Designing a nanobody against a Deinococcus SPW repeat protein

A tyrosine, with its broad ring and polar tip, sits on a helix of the SPW repeat-containing protein from Deinococcus, among mostly smaller neighbours. That protein was our target, and its sequence was: MSGPIKPMAHGVLDYGSVALMLAAPALLKLPPAAKTISWAFAGTYLAVSALTDMPLGLSKKIPFPMHGRIELLSAPALLALPYLTGATADPKARNYFLMLFGTVLAAYNLTDWQDKTETTLS

The binder was a nanobody, which began as: QVQLVESGGGLVQAGGSLRLSCTASGRTSSIGQIAWFRQAPGKEREFLATVVWSLGTTYYMDSVKGRFTISRDKGKNTVYLQMDSLKPEDTAVYYCTAQRRGSLEWDYWGQGTQVTVSS

Every structure and binding effect here was computed rather than measured, and may be mistaken. Residues are numbered sequentially along each chain, without an antibody scheme. Each candidate was made from the best design so far, which we'll call the parent.

When R101W and E105Y were introduced into CDR3 of the starting nanobody, predicted binding improved greatly. The start had no reliable placement on the target. Now the binder's Y105 lay against target R94, while W101 grazed target Y83. An aromatic ring can lie along an arginine side chain, which may have helped, but the two mutations cannot be credited separately. Both were carried forward.

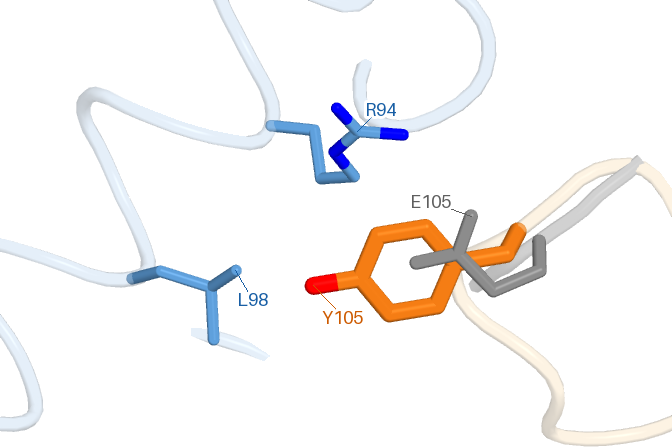
E105Y is shown with the old side chain in gray, the new one in orange, and target R94 and L98 in blue. Dashes in these pictures mark polar contacts in a single prediction; the discussion ignores those that don't recur across predictions.

As for Q33R in CDR1 with T57S in CDR2, predicted binding suffered. Like the glutamine, the arginine rested on target Y83 and hydrogen-bonded to its backbone. Serine, a methyl group short of threonine, lost the contact with target T85. Elsewhere the binder's L104 reached Y83, but its T50 and L55 left target G86 and L84. A looser CDR2 may explain the decline, and the parent stayed.

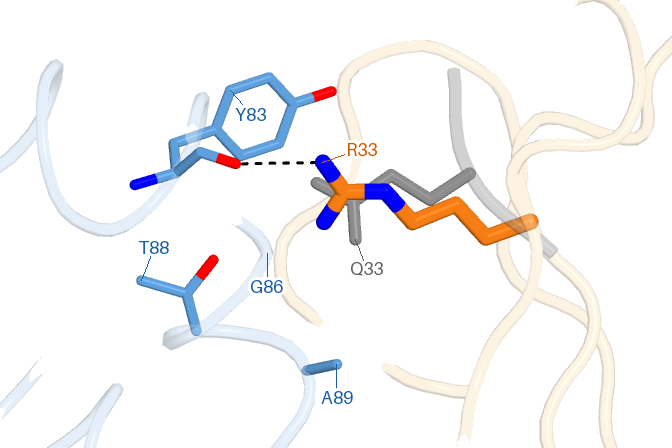
Q33R appears beside target Y83, G86, T88 and A89.

Swapping in Q33R, Y59L and G102F gave a stronger predicted binder. R33 preserved the contacts with target Y83, and position 102 in CDR3 kept its backbone hydrogen bond to that residue. In CDR2, leucine 59 retained target P31 and G86 but gave up A33, T85 and A87. Other CDR2 contacts went too, so such losses were not always costly. Perhaps a new salt bridge, from the binder's framework residue D62 to target K35, compensated. All three mutations entered the parent.

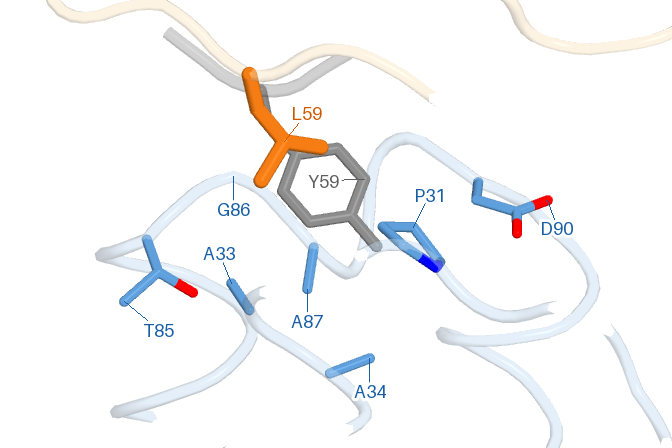
Y59L is drawn with target residues including P31, A33, G86 and A87.

Modelled binding after R33L and S103D was about the same. Leucine's side chain cannot hydrogen-bond, and it only brushed target Y83, T88 and A89. Position 103 in CDR3 stayed at the fringe of Y83. The binder's T50 and L59 picked up target G86 and A87, possibly offsetting the lost bond. Neither mutation was kept.

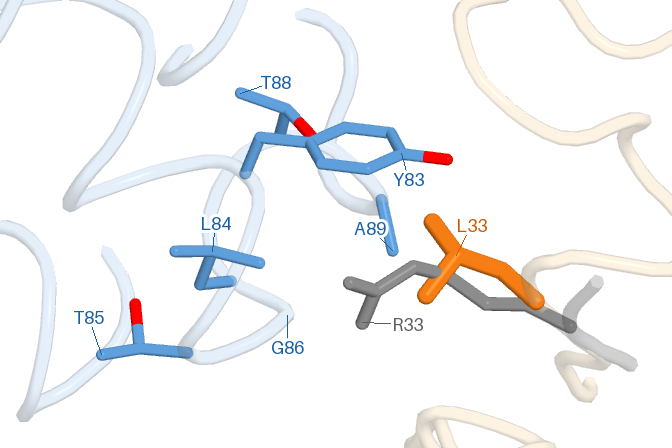
R33L is seen near target Y83, T88 and A89.

Incorporating Q99Y, F102K and S103K sharply reduced expected affinity, and the nanobody could no longer be placed with confidence. In the parent, all three CDR3 positions bordered target Y83. Two adjacent lysines may have been unwelcome by that largely uncharged patch, though there were no trustworthy contacts to confirm it.

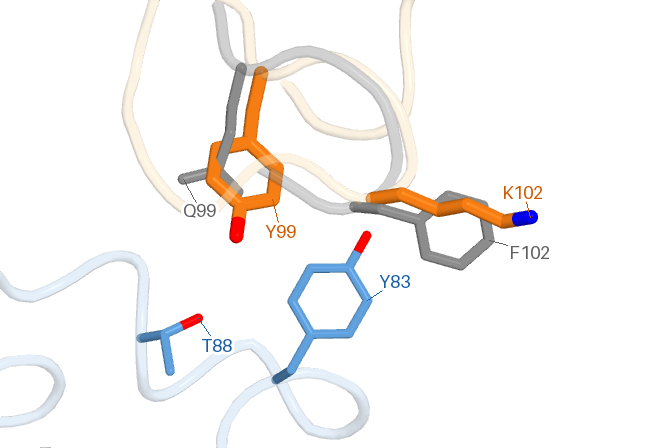
Q99Y and F102K are shown with target Y83 and T88.

When R100E, L104P and Y105E went into the parent's CDR3, predicted binding declined steeply, leaving no dependable pose. R100 had only skimmed target Y83. L104, however, had nestled against target T88 and R94, with a backbone hydrogen bond to R94, and Y105 had leaned on the same arginine. Proline restricts the backbone and lacks an amide hydrogen, while glutamate offers no ring, so either could have undone this grip.

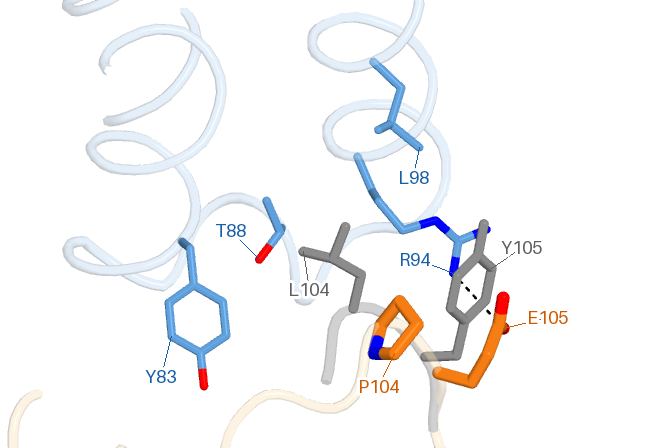
L104P and Y105E appear with target Y83, T88, R94 and L98.

On the matter of L59M, F102S and Y105F, computed binding was essentially unaffected. Methionine covered target P31 and G86 as leucine had, adding A87. Serine kept the backbone bond to target Y83, and phenylalanine still lay on target R94. This suggested that neither the ring at binder position 102 nor the hydroxyl at 105 was essential. The parent remained in place.

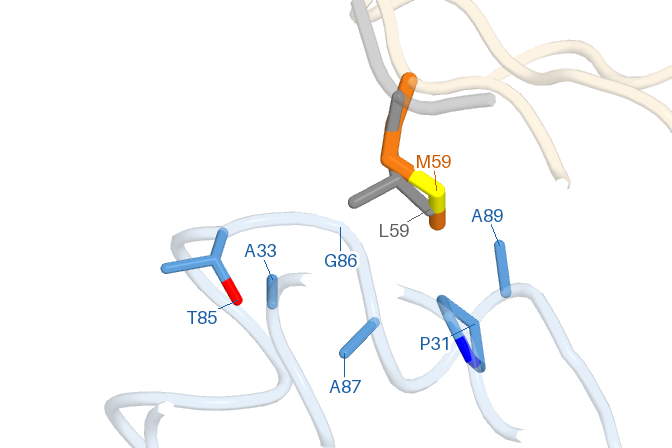
L59M is drawn near target P31, G86 and A87.

With R100T, F102Y and Y105E swapped in, the nanobody ended up a far weaker predicted binder. Its positions 100 and 102 lost steady contact with the target, although W101 gained a backbone bond to target Y83 and L104 settled against that tyrosine. E105 formed a salt bridge with target R94, yet pairing the charges did not rescue the candidate. A ring may suit that arginine better, since glutamate is costly to strip of water.

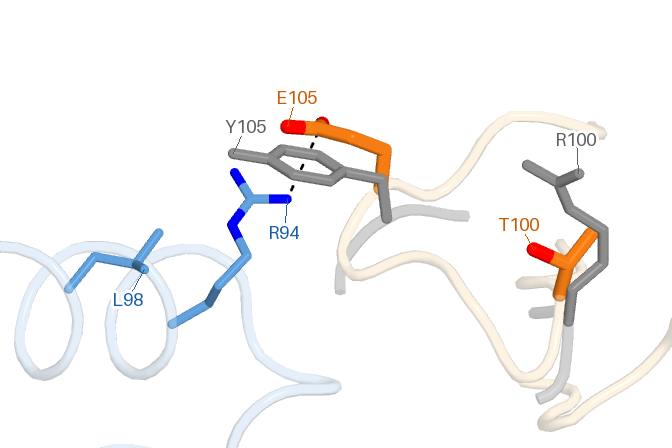
Y105E and R100T are shown with target R94 and L98.

Binding after R33P and W101F was predicted to be weaker. Proline gave up arginine's hydrogen bond and close fit to target Y83, while the smaller ring at 101 touched Y83 lightly, as tryptophan had. The binder's T50 and L59 gained target G86 and A87. The R33L candidate had made much the same trade without harm, so the contacts alone did not explain this decline.

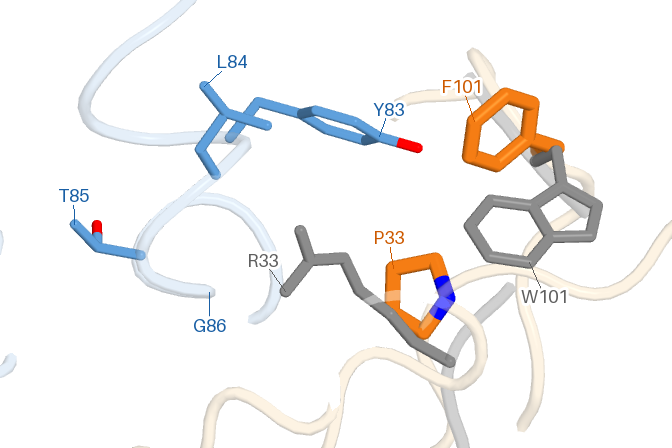
R33P and W101F appear beside target Y83, L84, T85 and G86.

Incorporating R33F, L59F and L104H cut predicted affinity severely, and no convincing complex emerged. All three binder positions had been in close contact: 33 with target Y83, 59 with P31 and G86, and 104 with T88 and R94. Rigid rings may have fitted poorly where more adaptable side chains had been, but no single mutation could be blamed.

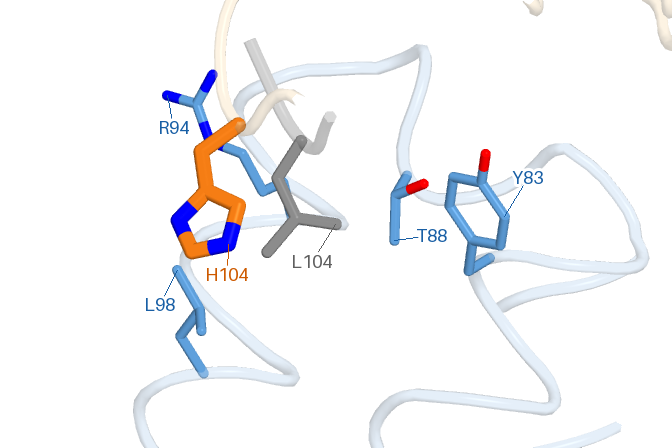
L104H is shown near target Y83, T88, R94 and L98, with the candidate laid onto the parent's pose.

When L59Y and W101L were introduced, modelled binding fell a long way. The restored tyrosine kept target P31 and G86 and added A33, but the salt bridge from binder D62 to target K35 disappeared. That bridge had first appeared in a candidate lacking Y59, so the bulkier residue may hinder it. Leucine 101 still grazed target Y83, though the tryptophan may have mattered more than its light contact suggested.

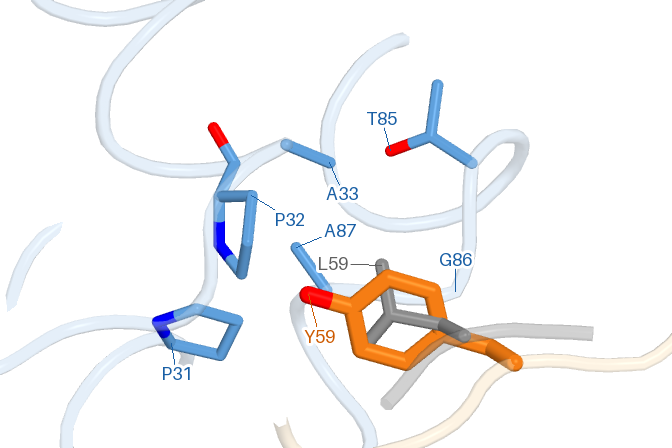
L59Y is drawn with target residues including P31, P32, A33 and G86.

As for R33Q, L104F and Y105L, predicted binding suffered. Glutamine made only glancing contacts, without the hydrogen bond to target Y83. F104 kept its hold on target R94 and exchanged T88 for L79 and Y83, while L105 scarcely reached R94. Extra contacts from the binder's T50 and L59 apparently could not make up the difference.

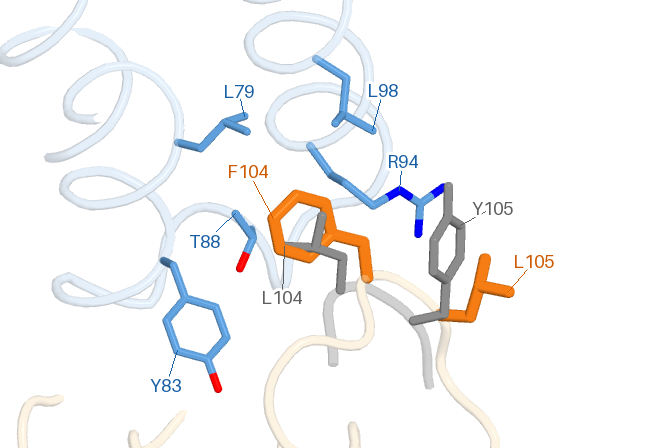
L104F and Y105L appear among target L79, Y83, T88, R94 and L98.

Swapping in R33F, S103F and Y105D produced a much weaker predicted binder, with no credible placement. Phenylalanine at 33 could not supply arginine's hydrogen bond to target Y83, and at 103 it added bulk near the same residue. Aspartate replaced the ring that had rested on target R94. Any of these could have contributed.

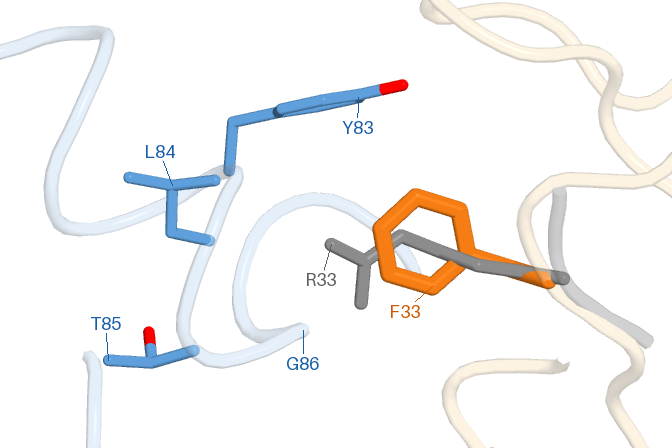
R33F is shown with target Y83, L84, T85 and G86.

Expected binding after L59Y, S103A and Y105E was far weaker, and again the pose was uncertain. Serine 103 had been marginal to target Y83, so the likelier causes were the bulk returned beside target P31 and the ring removed from target R94. The parent stayed.

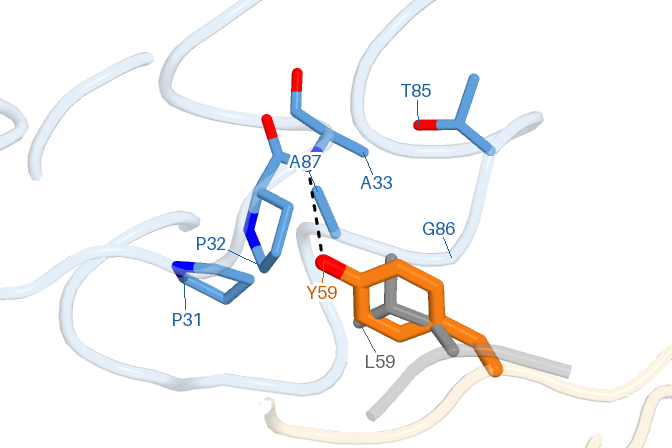
L59Y is seen near target P31, A33, G86 and A87.

Incorporating T50N, L59S and F102V greatly lowered computed affinity. Asparagine 50 in CDR2 kept threonine's contact with target A89 and added a hydrogen bond to the backbone of G86. Valine preserved the backbone bond to target Y83. Serine 59, however, lost target P31 and only skirted T85 and G86. The new hydrogen bond was plausibly a poor trade for leucine's nonpolar cover.

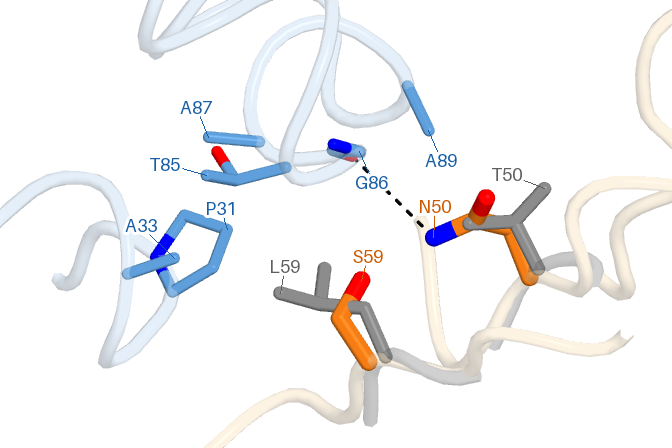
L59S and T50N are drawn with target residues including P31, T85, G86 and A89.

When I34V in CDR1 and V52T and L55G in CDR2 were introduced, predicted binding improved. None of these positions held a steady target contact before or after, but the binder's L59 gained target A87. The smaller or more polar residues may have let the loops settle differently, although the contacts offered little explanation. All three mutations were kept.

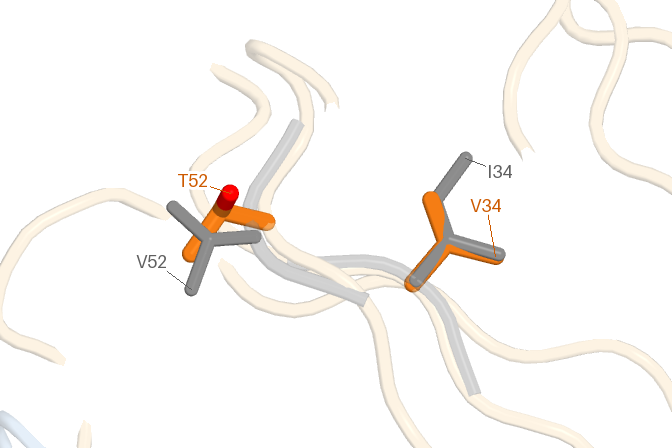
I34V and V52T are shown, with no target residue close enough to draw.

That candidate was the best overall, with a confidently modelled interface and far better predicted binding than the start. It carried Q33R, I34V, V52T, L55G, Y59L, R101W, G102F and E105Y, giving this sequence: QVQLVESGGGLVQAGGSLRLSCTASGRTSSIGRVAWFRQAPGKEREFLATVTWSGGTTLYMDSVKGRFTISRDKGKNTVYLQMDSLKPEDTAVYYCTAQRWFSLYWDYWGQGTQVTVSS

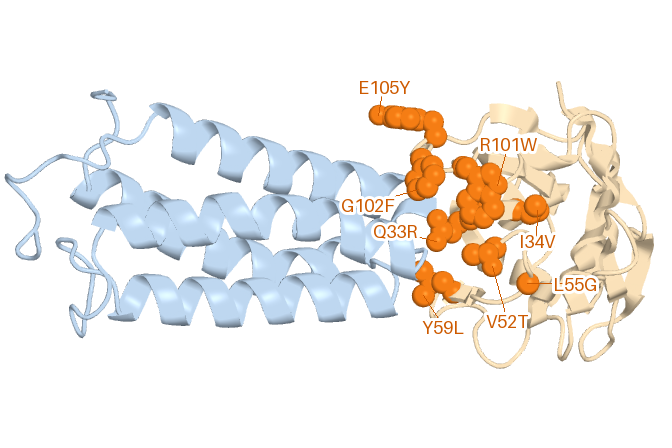
The whole final complex shows the target in pale blue, the binder in pale orange, and the side chains changed from the start as orange spheres.

So what did this target want? The predictions favored leucine at binder position 104, against target T88, R94 and L98, and tyrosine or phenylalanine at 105, lying on R94. They favored leucine or methionine at 59 over target P31 and G86, with binder D62 paired to target K35. Around target Y83, the best design used R33, W101 and the backbone of 102, though leucine at 33 and serine at 102 were tolerated. The binder's F37, F47, T50, M61 and W106 completed a largely nonpolar surface against target P31 and A89 to P91.

The predictions disfavored candidates with an acid at 105, serine or a ring at 59, proline or phenylalanine at 33, lysines at 102 and 103, or replacements for W101 or L104. Because the mutations always came in groups, each of these preferences remains an inference.